A binder to this site on a lipid/polyisoprenoid-binding YceI-like domain protein, from unclassified Acidobacteriota, faced a mixed chemical problem. Prolines and isoleucines offered nonpolar surface to cover, but they lay among arginines, polar side chains and backbone groups that are costly to bury without a partner.

Target sequence: MIGAHWQLDAKGKLTVETATLTFKDSDGRPAVTVDFVARYATERPRNAPTVVDMIVTELSSKDDTPQMTMRVDGEPLPIIGRLRSRRSVVATMPFEDFVRLTNAERIVEQAFDTELEFGRGQMAMLRSTAAKWLGR

Starting minibinder, 73 residues: SLELVIKLIEIGIELLKEDDEDEEAVKKAIADQIAQVNPDYAEKAKEIFKKSKDKDEIIKKLRELIEEIKAAL

In silico complex, binder last:
């Protein structure tokens, strides 16, 4: 499966890193990535993931105050963003909230003083990822 | 909204249960995220973090805070 990586985290819980979205600056260069990482309740997943980690990484060197918010069709998504490193912030969401993203018409995220609107390609990748995770 | 604050506290509790998370970083993240929605409840969360003896007491008091917020809906 392209983009699917099974690994155990530090506590032995199964994770799958399957989707990376790239957002470009005005020059067409990659500026921000958004990764989604599924986590399962058991090491033998037969059901959907329990939670999804959203990891936002700013590829340009900036010492920005981390802030992460997301609006899904205008409504705020309940997330708690925390520093993963100087250049990345992670938020964890229930899997049902991740599925809500895939059904959205418009997703706008703010991280590191940068506003990201998910385009058609990013939305197609999210829908494809959710379909794979629901099919398990 | 108060419903959003409840959901943020619920997510915060689950993060606190994770053994591989930095507890102090999680506490700060919870308070900061709630403050963007309701500063008064963010201060209540901070007082819980400050006054509680351990993580179990924090989680218990955060659940009590959820019930307080539900009563105010």

Every structure and outcome here reflects a computer model's reading of the interface rather than a laboratory measurement. Target residues are labelled as such, and all others belong to the binder. Each candidate was compared with the parent sequence, the best design up to that point.

At the start, helix 1 laid L4, K7, L8, I11 and L15 along target P76, P78 and I80. In the following loop, E18 and E21 formed salt bridges with target R39 and R82, respectively. On helix 2, A29 rested against target R82, and Q33 hydrogen-bonded to the backbone of target M68.

L4F+D19L+D20E+I30P ranked lower than the starting design. L4 had covered target P76 and P78, and D20 had lain against target K11, but the candidate could not be placed reliably. Proline lacks the backbone hydrogen that a helix uses for bonding, so P30 may have distorted helix 2.

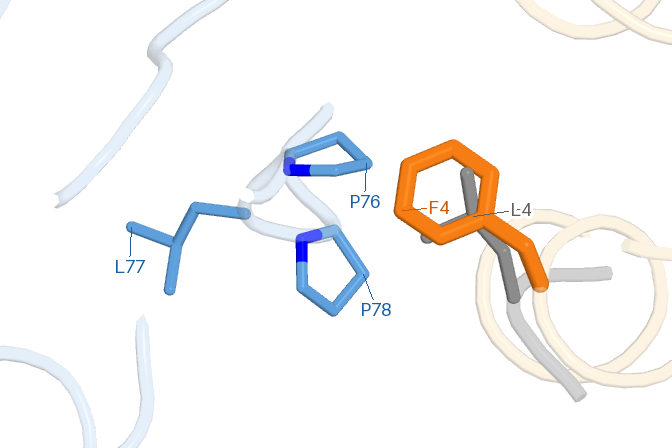
L4F near target P76, L77 and P78, with the old side chain in gray, the new one in orange and target residues in blue. In every panel, a dashed line is a polar contact in that particular model; the text goes by what most predictions agree on, which may be fewer bonds.

With E21G+A29L+Q33E+Q36S, predicted affinity fell sharply. No dependable binding mode emerged. Glycine removed the charge that had paired with target R82, and glutamate at 33, unlike glutamine, could not donate a hydrogen bond to the target backbone. Either loss could have contributed.

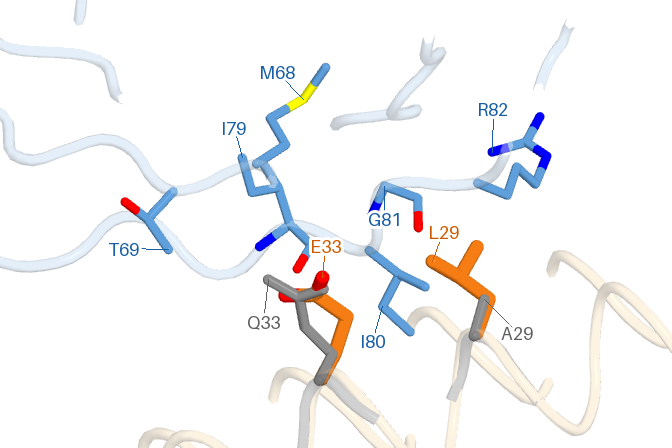
Q33E and A29L, overlaid on the parent's pose, near target M68, I80 and R82.

G12A+E18Q+E21A came out far behind in the prediction. The mutations neutralized the loop glutamates that had paired with target R39 and R82, and the binder's position became uncertain. Lost charge pairing was a plausible cause, although A12 also added a methyl group where glycine had grazed target I80.

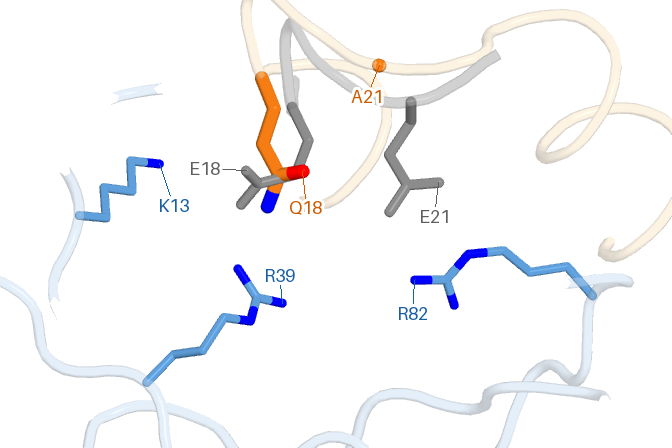
E18Q and E21A, overlaid on the parent's pose, near target K13, R39 and R82.

L4V+G12A+A29V was computed to be strongly unfavorable. The complex had no well-defined geometry. Valine at 4 offered less reach toward target P76 and P78, while positions 12 and 29 gained bulk beside target I80 and R82, suggesting lost packing in one place and crowding in another.

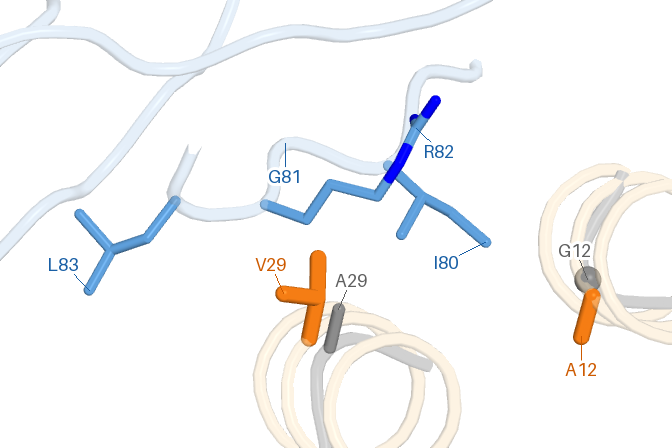
A29V and G12A, overlaid on the parent's pose, near target I80, G81 and R82.

L15E+A29D+Q33A+Q36D was predicted to destabilize the complex severely. L15 had covered target I80, a poor neighbor for a carboxylate, and alanine at 33 gave up the hydrogen bond to target M68. Together with the new aspartates, these changes may explain why no credible pose remained.

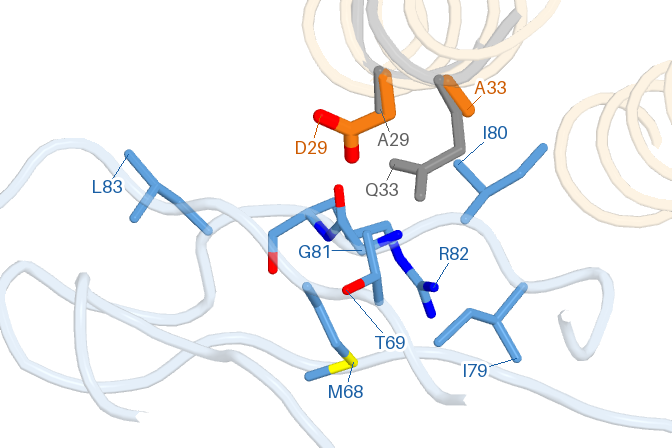
Q33A and A29D, overlaid on the parent's pose, near target M68, I80 and R82.

L8A+E14D+A29I+V37I ranked far lower. Its placement was unresolved. E14 and V37 had made no consistent target contact, so the likelier causes were the shortening of L8, which had lain on target P78, and the branched side chain introduced beside target R82.

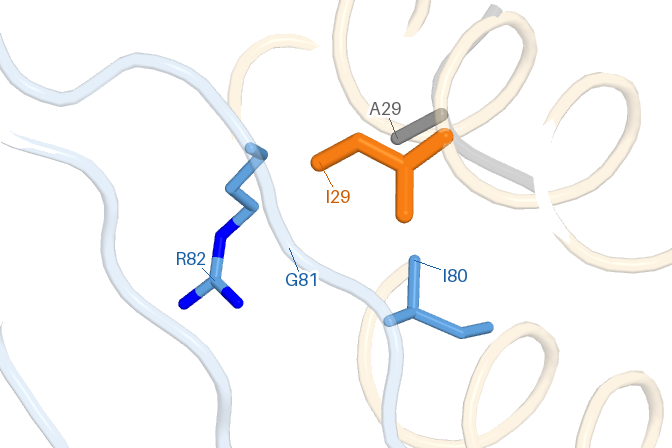
A29I, overlaid on the parent's pose, near target I80, G81 and R82.

With I11V+A29G+I30M, predicted affinity rose, and this candidate became the parent sequence. M30 settled against target I80, which I30 had only brushed, while V11 kept its contact with that residue. G29 gave up alanine's contact with target R82 and sat lightly against target I80 and G81. Elsewhere, L8 reached target I80, and L15 and V26 reached target R82. Removing the methyl at 29 may have let the helices sit closer, but the mutations were not tested separately.

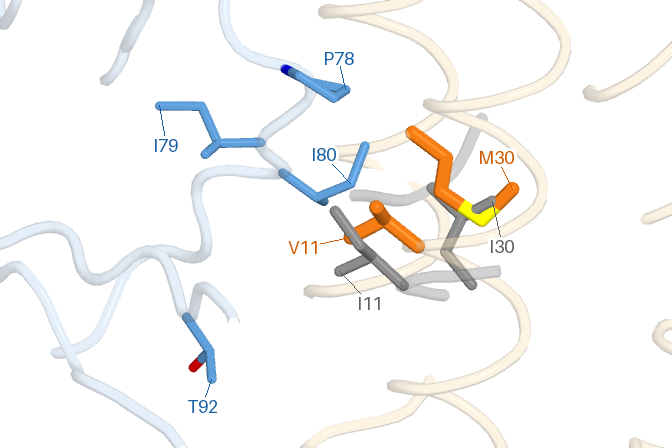
I11V and I30M near target P78, I79, I80 and T92.

L4A+L15V+G29A+M30I fell far behind the new parent sequence in the prediction. It reversed the recent changes at 29 and 30 and shortened the leucines that had covered target P76, P78, I80 and R82. The binder no longer docked convincingly, consistent with a thinner nonpolar face.

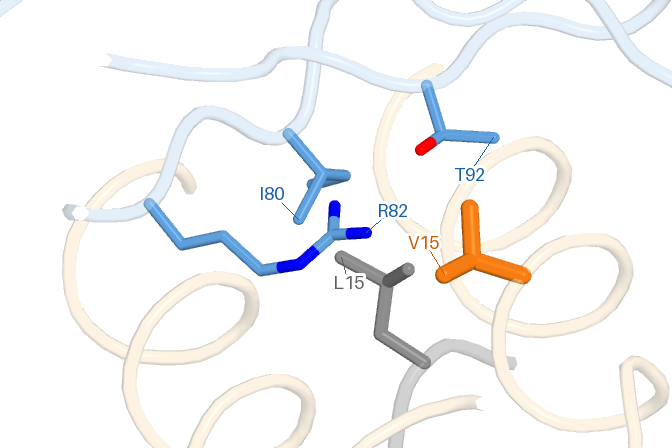
L15V near target I80, R82 and T92.

D32V was predicted to stabilize the complex greatly and was carried forward. The aspartate on helix 2 had no lasting target contact, whereas valine nestled against target T65, P66 and Q67. This single mutation suggested that the target loop suited a compact nonpolar group better than a strongly hydrated carboxylate. In addition, E14 and L15 gained contact with target W6, and A25 with target R82, although E21 stopped packing against that arginine.

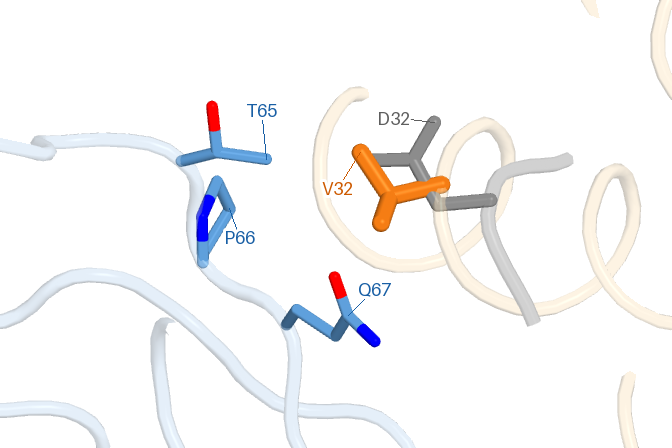
D32V near target T65, P66 and Q67.

L2K+D20H+Q33S+Q36N came out ahead in the prediction and became the parent sequence. N36 hydrogen-bonded to target Q67, where glutamine had simply packed. S33 kept the hydrogen bond that Q33 had by then formed with the backbone of target I79, but lost the contacts with target M68 and I80. H20 grazed target R39, K2 had no regular partner, and the contacts with target W6 disappeared. Shorter polar side chains may have fitted better, though the contacts did not fully explain the gain.

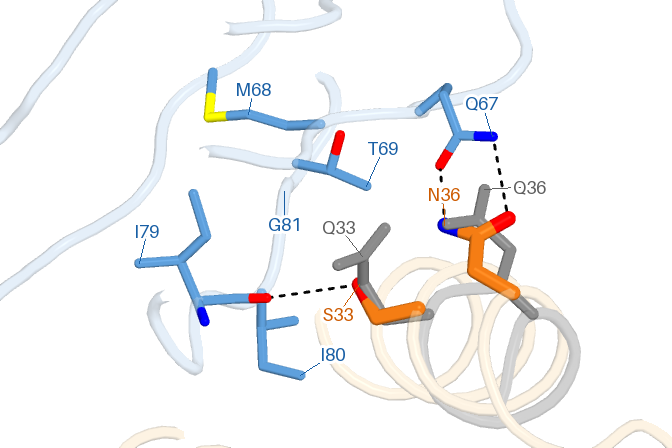
Q33S and Q36N near target Q67, M68, I79 and I80.

For V11A+A25K+G29W+M30E, predicted affinity dropped steeply. No trustworthy pose was found, and each mutation offered a possible reason. Tryptophan needed room where glycine had approached target G81, lysine brought positive charge beside target R82, and A11 and E30 reduced the nonpolar cover of target I80.

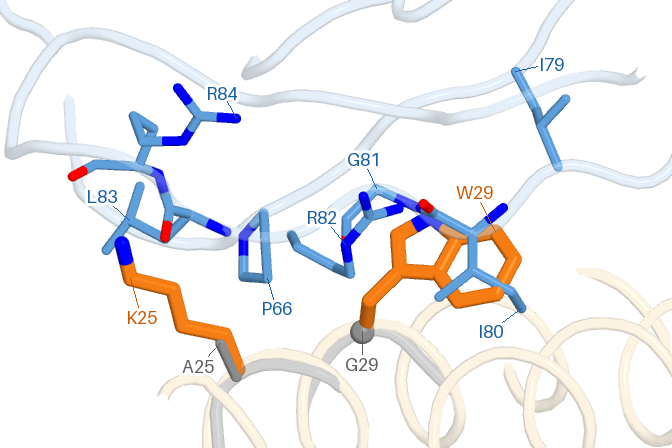
G29W and A25K, overlaid on the parent's pose, near target P66, G81 and R82.

L4Y+A25L+M30F+V32I was computed to be highly unfavorable. Every mutation enlarged a side chain already in contact, at target P76 and P78, R82, I80 and the P66 loop, respectively. The binder lost its defined position, perhaps because the interface was overfilled.

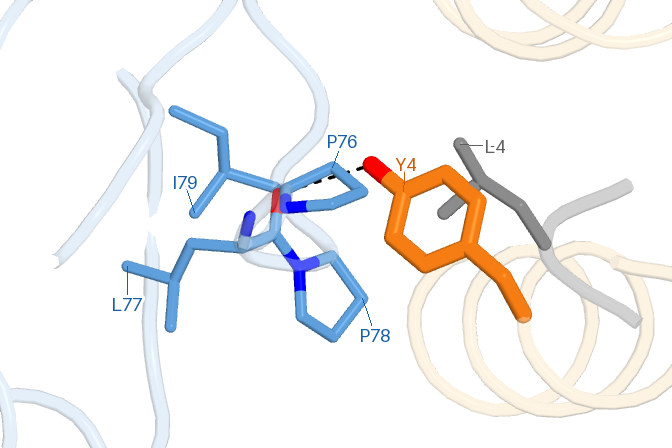
L4Y near target P76, L77, P78 and I79.

L4W+K7Y+V11I+N36H ranked much lower. W4 still lay on target P76 and P78, I11 touched target I80, and Y7 added a hydrogen bond to target D97. However, H36 traded the hydrogen bond with target Q67 for contact with target T69, and V32 lost target T65 and P66. The weaker hold on that loop apparently outweighed the new bond.

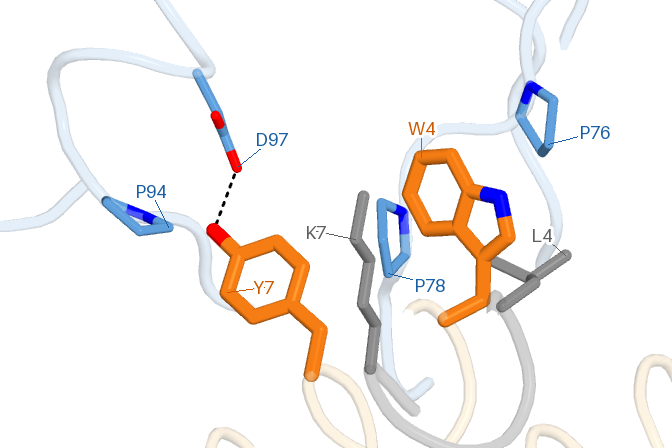
L4W and K7Y near target P76, P78, P94 and D97.

L15M lowered predicted affinity. Methionine reached the same target residues as leucine, I80 and R82, but V26 lost its contact with that arginine. Leucine's shape may therefore have supported the surrounding packing in a way that a flexible, unbranched chain did not.

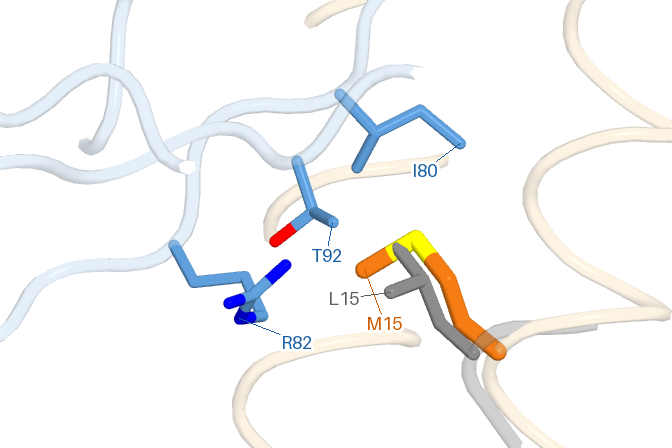
L15M near target I80, R82 and T92.

L15I+V26A+G29I was predicted to destabilize the complex strongly. I15 kept leucine's partners, A26 no longer reached target R82, and I29 met target P66, G81 and L83 in a shifted pose. E18 replaced E21 in the salt bridge with target R82, and S33 and N36 gained packing, but L4 left target P76 and K7 left target P78. Bulk at 29 may have levered the binder out of position.

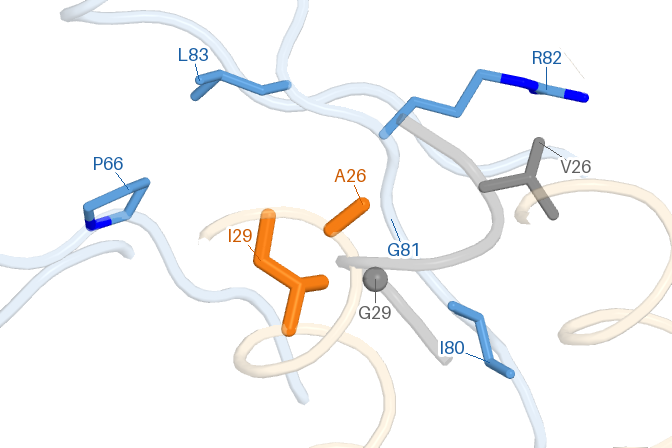
G29I and V26A near target P66, G81, R82 and L83.

L8F+L15I+G29D+V32H came out far behind in the prediction. Its arrangement on the target was too uncertain to interpret. Phenylalanine may have been too large for L8's place along target P78 to I80, aspartate put charge near target G81, and histidine replaced the compact valine at target P66.

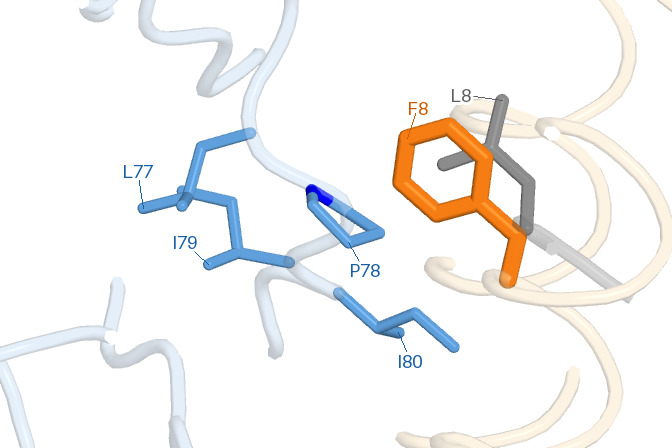
L8F near target L77, P78, I79 and I80.

V32E was computed to be unfavorable. Glutamate only skimmed target P66 and Q67 and lost target T65, while L8 lost target I80. As with the original aspartate, an acidic side chain appeared to suit this loop less well than valine.

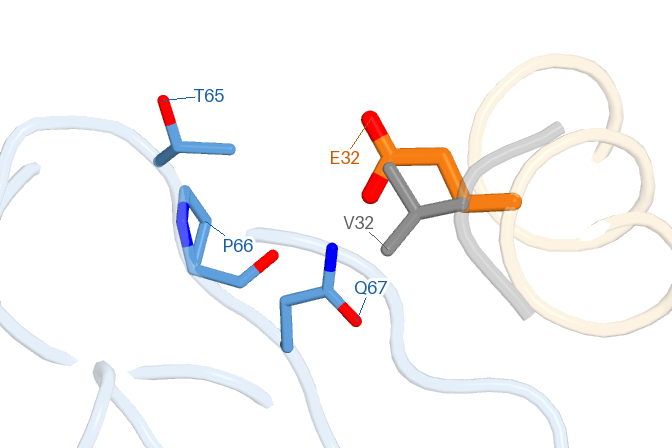
V32E near target T65, P66 and Q67.

L4Y+V26I+S33Q ranked far lower. Y4 added a hydrogen bond to the backbone of target L77, I26 stayed on target R82, and Q33 regained target M68 and I80. These contacts did not explain the decline, and a richer set of interactions evidently did not guarantee a better prediction.

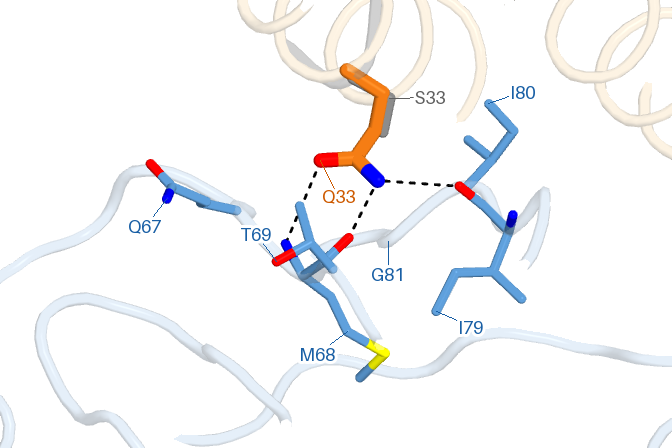
S33Q near target Q67, M68, I79 and I80.

The best design overall carried L2K+I11V+D20H+A29G+I30M+D32V+Q33S+Q36N. It ranked far higher than the start, and its interface was predicted with confidence.

Final sequence: SKELVIKLIEVGIELLKEDHEDEEAVKKGMAVSIANVNPDYAEKAKEIFKKSKDKDEIIKKLRELIEEIKAAL

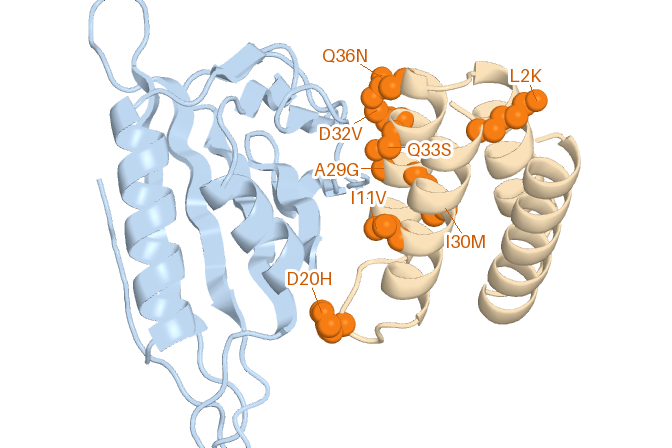
The whole final complex, with the target in pale blue, the binder in pale orange and side chains that differ from the start as orange spheres.

The predictions favored a face of moderately sized nonpolar side chains, with L4, L8, V11, L15 and M30, assisted by K7, covering target P76, P78 and I80. Target R82 was surrounded by L15, A25 and V26 and paired with the acidic E21. On helix 2, the favored arrangement had glycine at 29, K28 and V32 against target P66, and the short polar S33 and N36 bonding to the target's I79 backbone and Q67, respectively. The clearest evidence came from single mutations, which placed valine above either acid at 32 and leucine above methionine at 15. The other preferences rested on combined changes or modelled contacts. With that caveat, the predictions argued against bulk at 29, aromatic replacements at 4, 8 and 30, shortened leucines on helix 1, acidic side chains against target I80 and removal of the charge at 21.